# Substitutions in a nanobody against a Rap1a immunity protein domain

The target was a Rap1a immunity protein domain-containing protein from Gammaproteobacteria.

Target sequence: MTRITSTLLFALLSTSAYAITEAQFESVRALGKLNGTALNCKYIDETRRMKRSLVSTVPKLRVIGEAFDQSTNDAFLEIISNRQPCPSESTLSQQVDHAIQALSTKFAETPTTLLPKP

Starting nanobody, numbered sequentially rather than by an antibody scheme: QVQLQESGGGLVQPGGSLRLSCTASESLFSFQELGWYRQISGKERELVARISTEDGRTDYSDSVKGRFTITRDNTKNTVYLQMNSLKRGDTAVYYCNARFEILDFLINIWGQGTQVTVSS

Modelled complex:
């Protein structure tokens, strides 16, 4: 008699896209800002440390790499334009520690939205 | 923002000389290399000359060695390219560049370019 074509409930779950939250992007940009400072001040060990942390912590997505690179570029050039003095390496290292921890925290978070509430 | 402004381009006869100047809006101390590149019509931009900000070492493309000299005046935030014994093949747009590259990170600042034309 009647065929019901109820195929509308297909599979929004077959491609899990992690939506990168603004808080996650902000943590990446904060790290990039410190990286621009480290590069300008020639604290290259801090640059290596930040890049290792980024690679081990975030998904390998072009938009994240671009956010980090752009924030790095912007900070490097801003320091020159504003003639900002370099912090000591130990001061920068402490800021990097904090930013790496924040990055880990933000990327460990998982959205729990979209579940129906009782 | 850091900006580079070229000047000194123009028309010159073969065998003639020109001096290009590139003035920065801010100190270029933080960059590793300052340089001149050129783009000959229909070709990719190519290195002409570069100078290290750390030790002043220079490097030249083979096509300009012995004819061109790059120098800098740190107090004026200016880089110069002295071009002697100019040839028709030197006709190009010349670009000033400030470059920083460490690991896989690259920052380039470019000027707008200045035309050099070598013609009778």
């Amino acid at each position: 008699m009647t065929r019901i074509t109820s195929t509308l409930l297909f599979a929004l779950l077959s491609t899990s896209a992690y939506a990168i939250t603004e808080a996650q992007f902000e943590s990446v940009r904060a790290l990039g800002k410190l990286n621009g400072t480290a590069l300008n001040c020639k604290y290259i060990d801090e640059t290596r440390r930040m890049k290792r942390s980024l690679v081990s912590t975030v998904p390998k997505l072009r938009v994240i790499g671009e956010a980090f690179d752009q924030s790095t570029n912007d900070a490097f050039l801003e320091i020159i334009s504003n003639r900002q003095p370099c912090p000591s390496e130990s001061t920068l290292s402490q800021q990097v520690d904090h930013a790496i921890q924040a990055l880990s925290t933000k990327f460990a978070e998982t959205p729990t939205t979209l579940l129906p509430k009782p | 923002q850091v900006q580079l402004q070229e000047s000194g381009g123009g028309l010159v006869q073969p065998g003639g000389s020109l001096r290009l100047s590139c003035t920065a809006s801010e100190s270029l101390f933080s960059f590793q290399e300052l340089g001149w590149y050129r783009q000959i019509s229909g070709k990719e931009r190519e290195l002409v000359a570069r100078i290290s900000t750390e030790d002043g070492r220079t490097d030249y493309s083979d096509s300009v060695k012995g004819r061109f000299t790059i120098t800098r005046d740190n107090t004026k935030n200016t880089v110069y390219l002295q071009m002697n014994s100019l040839k028709r093949g030197d006709t190009a747009v010349y670009y000033c560049n400030a470059r920083f590259e460490i690991l896989d990170f690259l920052i380039n600042i470019w000027g707008q370019g200045t035309q050099v034309t070598v013609s009778s």

Structures and binding outcomes alike were computed rather than measured, with each outcome judged from a predicted interface.

## Round 1: F29Y/F105H

For this binder, F29Y/F105H was predicted to hinder binding, so the starting design remained the baseline. Binder Phe29 in CDR1 had no consistent target contact, whereas Phe105 in CDR3 rested against target Leu39 and Thr72. The variant could not be placed reliably. Smaller, more polar histidine may have suited that patch poorly, but the two substitutions were not separated.

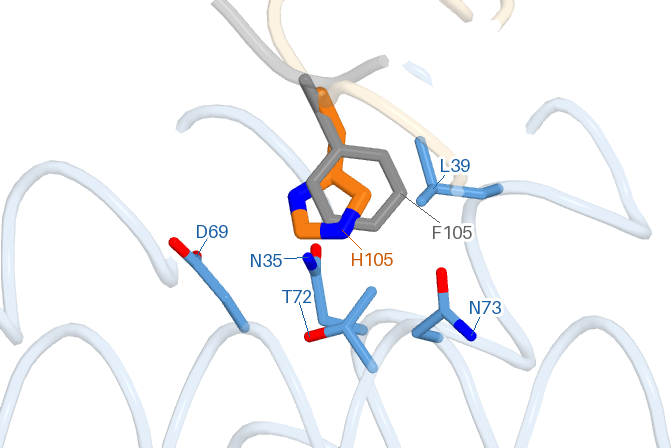
F105H near target Leu39 and Thr72, with the old side chain gray, the new one orange and target residues blue. In every panel, a dashed line is a polar contact in that particular model; the text goes by what most predictions agree on, which may be fewer bonds.

## Round 2: F105T

It seemed that F105T left predicted affinity for the target lower, and no dependable binding pose emerged. Threonine is short and carries a hydroxyl, so it probably could not replace the broad nonpolar surface that the ring had offered target Leu39 and Thr72.

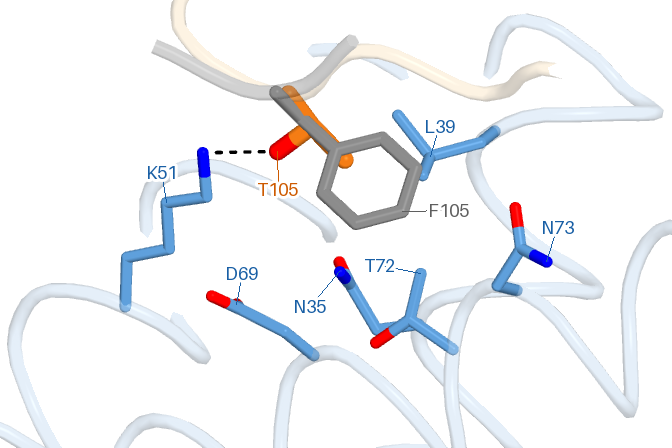
F105T with target Leu39, Asp69, Thr72 and Asn73.

## Round 3: F100Y/D104N

The prediction placed F100Y/D104N below the baseline. In the binder's CDR3, Phe100 had leaned on target Leu39 and Phe76, and Asp104 had formed a salt bridge with target Lys51. The variant's placement was uncertain. Either adding a hydroxyl at a nonpolar contact or removing the negative charge could have been responsible.

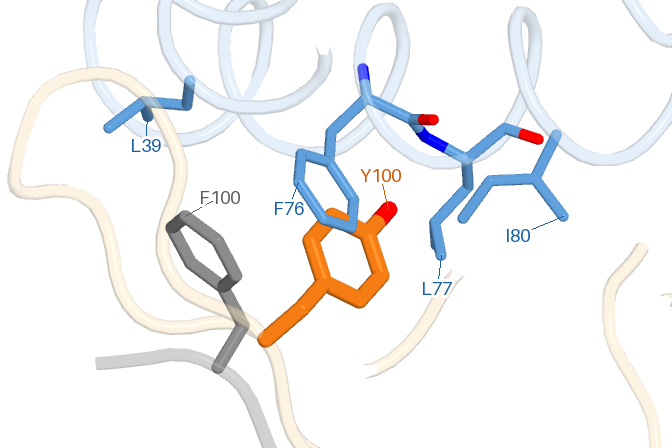
F100Y laid onto the earlier pose, with target Leu39, Phe76, Leu77 and Ile80.

## Round 4: F29L/I107F

F29L/I107F hindered modelled binding and left the arrangement of the complex in doubt. Binder Ile107, in CDR3, had sat against target Asn73 and Phe76, while binder Phe29 had no regular partner. A rigid ring at 107 might have been too bulky, although an effect of Leu29 on the shape of CDR1 could not be excluded.

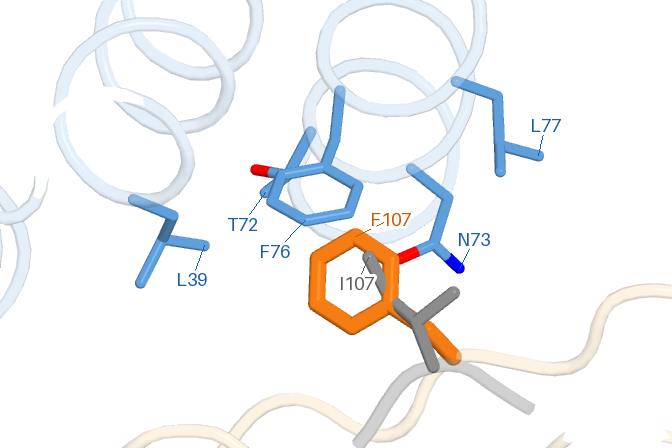
I107F beside target Asn73, Phe76 and Leu77.

## Round 5: S30V/I102V

S30V/I102V appeared to leave predicted affinity higher, and the pair became the new baseline. Binder Ser30 in CDR1 had hydrogen-bonded to target Asn40 and touched Ile80, and valine kept neither contact. In CDR3, Ile102 had met target Leu39 and Ile44, whereas the smaller Val102 met Leu39 and Phe76 in a shifted pose.

Binder Gln1, Leu103 and Phe105 gained contacts with target Ser81, Leu39 and Asp69, respectively. Binder Val2 left target Ile80, and binder Glu26 lost both its contact with target Ser81 and its salt bridge to Arg83. The shift may have seated CDR3 better at the expense of CDR1, but neither substitution could be credited alone.

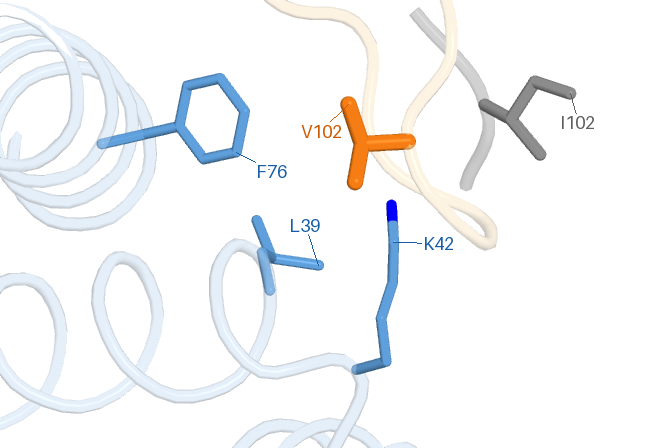
I102V with the old binder laid onto the new pose, beside target Leu39, Lys42 and Phe76.

## Round 6: E54G

Computed against the target, E54G ranked above the baseline and was carried forward. Neither glutamate nor glycine at this CDR2 position held a lasting target contact. Elsewhere, binder Ile109 regained the contact with target Leu77 seen in the starting design. Removing a charge or loosening the loop may have acted indirectly, but the contacts did not show how.

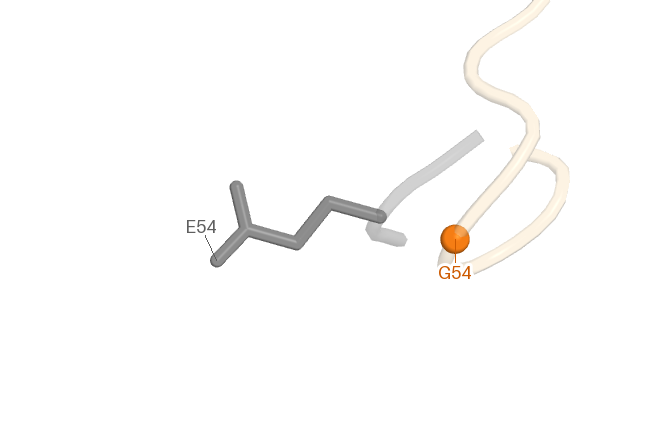
E54G, with no target residue close enough to be drawn.

## Round 7: E101D

For this binder, E101D was predicted to hinder binding severely. Binder Glu101 in CDR3 had no stable partner on the target, yet the aspartate variant lacked a reliable pose, so direct contacts did not explain the loss. Aspartate keeps the charge but is one methylene shorter, which might have disturbed the loop between binder Phe100 and Val102.

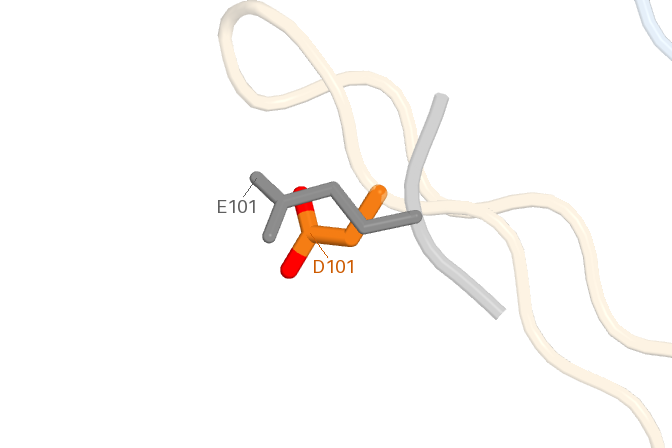
E101D, with no target residue within drawing distance.

## Round 8: F105V

It seemed that F105V left expected affinity far lower. In the baseline, binder Phe105 spanned target Leu39, Asp69, Thr72 and Asn73, whereas valine reached only Leu39. Nonpolar character alone was apparently insufficient, and the position probably needed the ring's breadth to bridge these helical parts of the target.

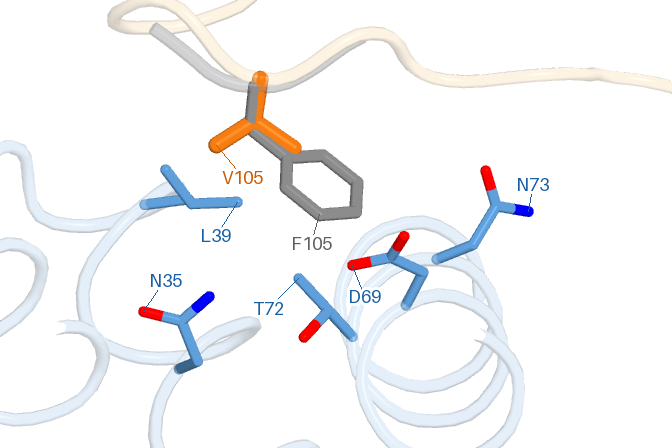
F105V among target Leu39, Asp69, Thr72 and Asn73.

## Round 9: F105I/I107L

Modelling placed F105I/I107L far below the baseline, with no trustworthy pose. The pair removed the broad ring of binder Phe105 and moved the branch point of residue 107, which had fitted against target Asn73, Phe76 and Leu77. Given F105V, losing the ring was a plausible cause, but leucine's own effect remained unknown.

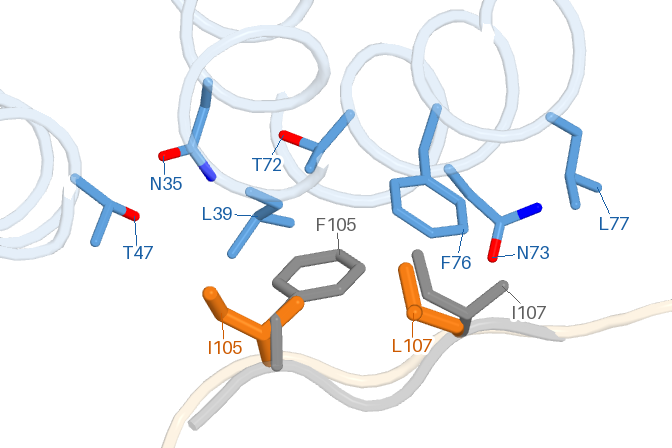
F105I/I107L laid onto the earlier pose, with target Leu39, Thr72, Asn73, Phe76 and Leu77.

## Round 10: I107K

I107K greatly hindered predicted binding, and the complex could not be modelled with confidence. Binder Ile107 had lain against target Asn73 and the nonpolar Phe76 and Leu77. Partly burying a lysine there would probably strip water from its charge without supplying an acidic partner in return.

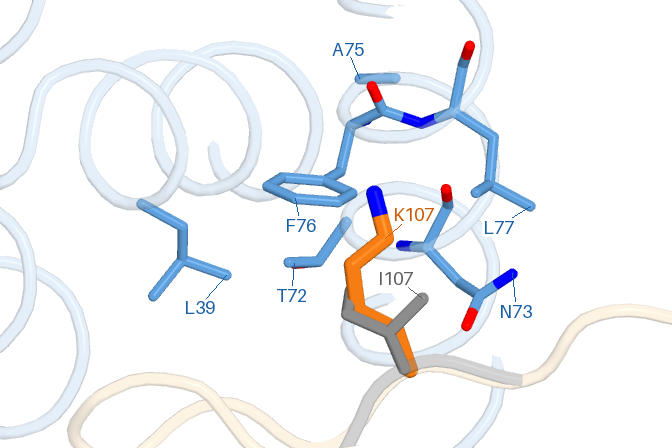
I107K laid onto the earlier pose, near target Asn73, Phe76 and Leu77.

## Round 11: L106M

L106M appeared to leave computed affinity higher, and it joined S30V/I102V and E54G in the baseline. Both leucine and methionine at this CDR3 position only grazed target Asn73, so the contacts did not account for the gain. The flexible, unbranched methionine may have been easier to accommodate within the loop.

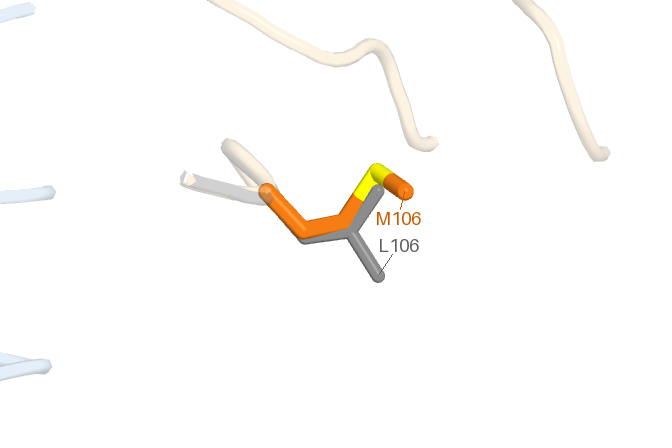
L106M, with no target residue near enough to appear.

## Round 12: F100A

The prediction put F100A far below the baseline. Binder Phe100 had pressed against target Phe76, while alanine made no sustained contact. Binder Gln1 also lost its hydrogen bond and packing with target Ser81, and binder Phe105 lost target Asn73. A new hydrogen bond from binder Glu26 to Ser81 did not compensate, suggesting that the aromatic contact helped position the wider interface.

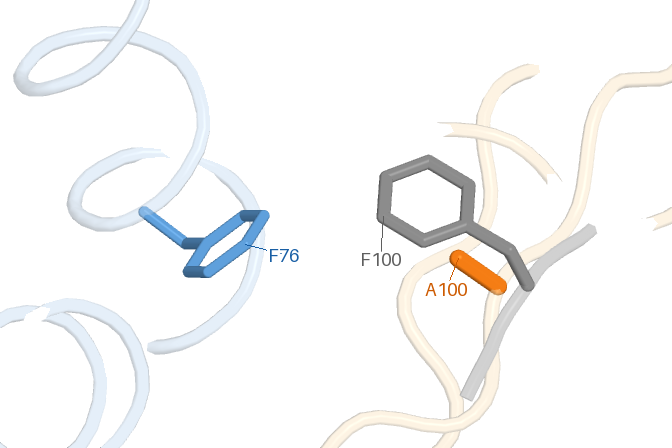
F100A beside target Phe76.

## Round 13: F100Y

For this binder, F100Y alone was predicted to hinder binding sharply. Tyrosine kept the contact with target Phe76, added one with Leu39 and hydrogen-bonded to the Leu39 backbone. The pose moved, however, and binder Val102 lost target Phe76 while binder Gln1 lost target Ser81. Binder Val2, Glu26 and Val30 instead met target Ile80, Ser81 and Phe76, respectively.

Accommodating the hydroxyl may have drawn the binder into a less favorable position. An added hydrogen bond was therefore no guarantee of a better design.

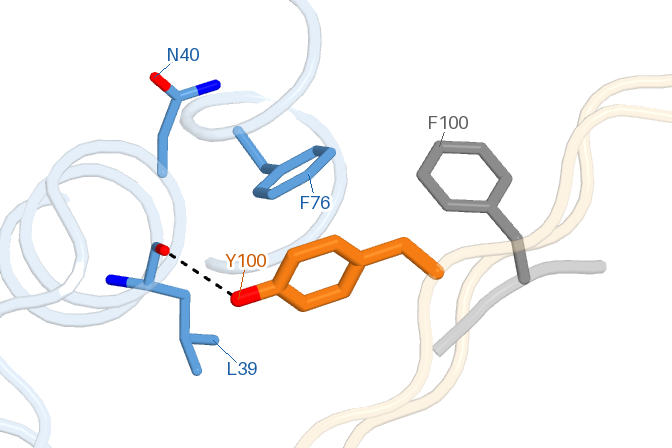
F100Y with target Leu39, Asn40 and Phe76.

## Round 14: I109F

It seemed that I109F left predicted affinity much lower. Binder Ile109, at the end of CDR3, had contacted target Leu77, and the variant had no convincing placement. Because both side chains are hydrophobic, the likelier difficulty was the size or shape of the ring.

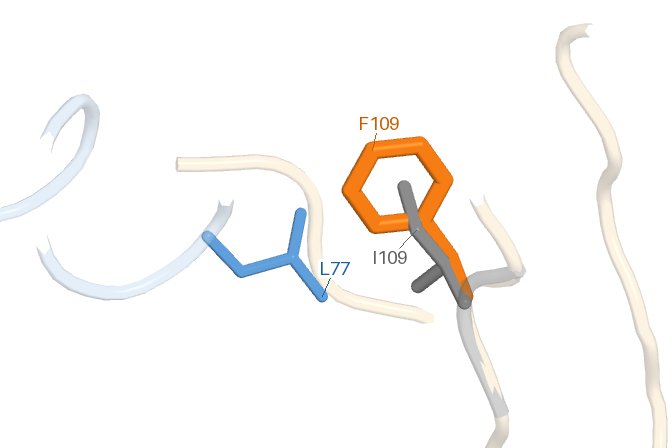
I109F laid onto the earlier pose, beside target Leu77.

## Round 15: N108Y

Computed against the target, N108Y ranked below the baseline. Binder Asn108 in CDR3 had made a backbone hydrogen bond to target Asn73. Tyrosine preserved it, rested against Asn73 and added a hydrogen bond to target Gln70, but binder Phe105 lost its own contact with Asn73. The new ring may have made its contacts at the cost of more useful packing.

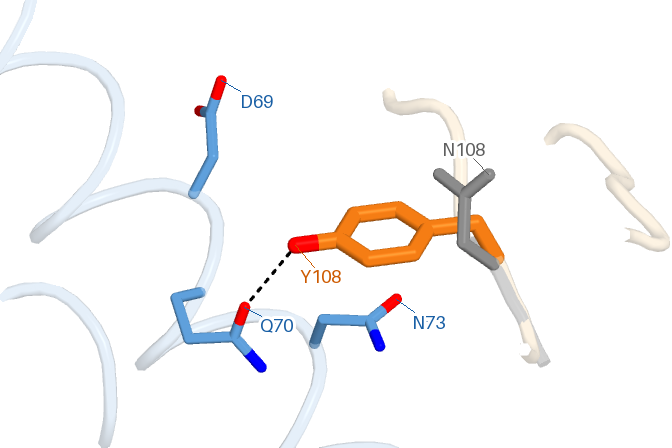
N108Y with target Asp69, Gln70 and Asn73.

## Round 16: M106K

M106K strongly hindered modelled binding and left the pose unresolved. Binder Met106 had merely brushed target Asn73, so lost contact hardly explained so large a drop. Leucine and methionine, both nonpolar, had been tolerated here, which suggested that a positive charge unsettled this hydrophobic stretch of CDR3.

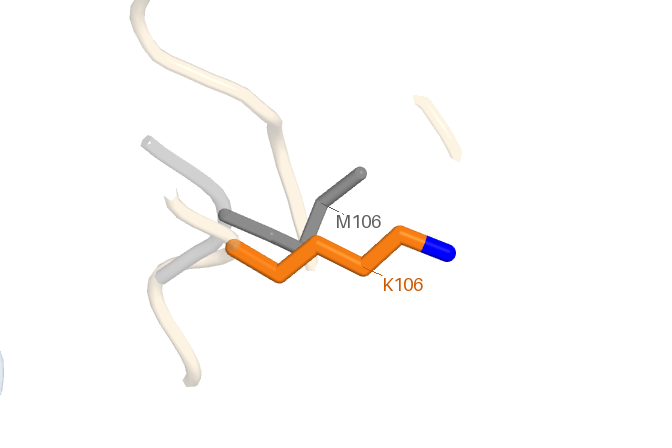
M106K, with no target residue close enough to show.

## Round 17: I107A

I107A appeared to leave expected affinity far lower, and no reliable complex was obtained. Alanine's lone methyl group probably could not cover the surface that binder Ile107 had occupied on target Asn73, Phe76 and Leu77. Simply avoiding charge at this position was not enough.

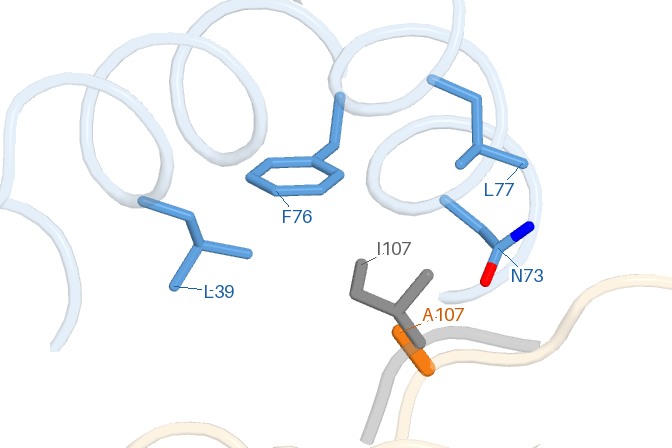
I107A laid onto the earlier pose, with target Leu39, Asn73, Phe76 and Leu77.

## Round 18: I107Y

Modelling placed I107Y far below the baseline, again without a dependable pose. Tyrosine brought bulk and a hydroxyl to the site where isoleucine had met target Asn73, Phe76 and Leu77. Together with the lysine and alanine results, this pointed to a site suited to a medium-sized aliphatic side chain.

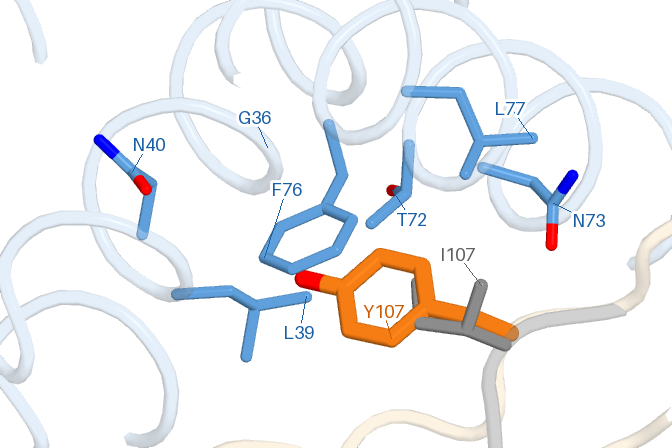
I107Y laid onto the earlier pose, among target Leu39, Asn73, Phe76 and Leu77.

## Round 19: N108L

For this binder, N108L was predicted to hinder binding greatly, and its position on the target was uncertain. Binder Asn108 had bonded to target Asn73 through its backbone, which leucine could in principle also do, so that contact did not explain the result. Since tyrosine also fared worse, the small polar side chain may have supported the local loop shape.

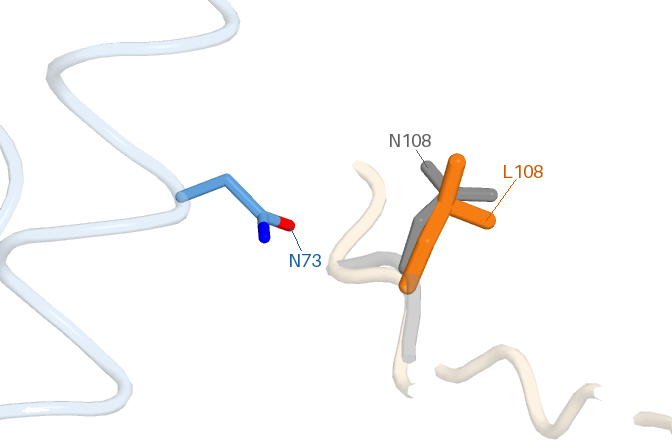
N108L beside target Asn73.

## The final design and what the predictions favored

The best design was the baseline established in round 11, carrying S30V/E54G/I102V/L106M. Its predicted binding ranked far above that of the starting nanobody, although confidence in its modelled interface was only moderate.

Final sequence: QVQLQESGGGLVQPGGSLRLSCTASESLFVFQELGWYRQISGKERELVARISTGDGRTDYSDSVKGRFTITRDNTKNTVYLQMNSLKRGDTAVYYCNARFEVLDFMINIWGQGTQVTVSS

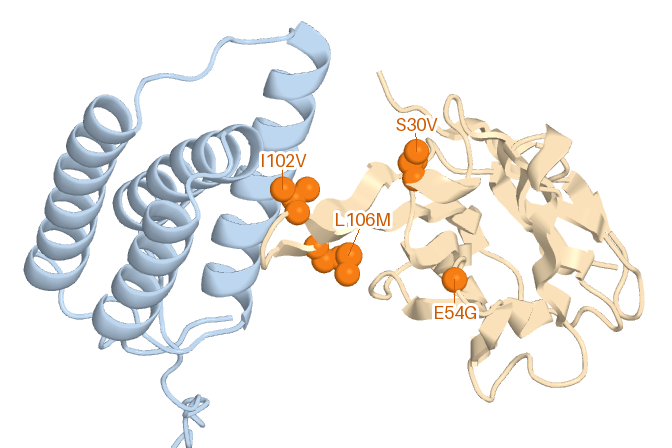
The whole final complex, with the target pale blue, the binder pale orange and side chains that differ from the start as orange spheres.

The predictions favored a largely hydrophobic CDR3 laid across the target's helices around Leu39, Asn73 and Phe76. They preferred phenylalanine at binder position 100, against target Phe76, and at 105, across target Leu39, Asp69, Thr72 and Asn73. Isoleucine was preferred at 107, against target Asn73, Phe76 and Leu77, and at 109, against Leu77. Asparagine fared best at 108, with its backbone bonded to target Asn73.

Aliphatic binder residues completed the patch, with Val102 on target Leu39 and Phe76, and Leu103 on target Leu39, Lys42 and Ile44. Outside CDR3, framework Gln1 hydrogen-bonded to target Ser81. Binder Val30 and Val102 were supported only as a pair, while Gly54 and Met106 were favored without a clear structural explanation.

The predictions argued against shrinking binder residues 100, 105 or 107, adding a hydroxyl at 100, putting aromatic rings at 107 to 109, or placing lysine at 106 or 107. They also disfavored leucine at 108 and even the conservative shortening of Glu101, suggesting that residues which shape the loop mattered alongside those that pack against the target.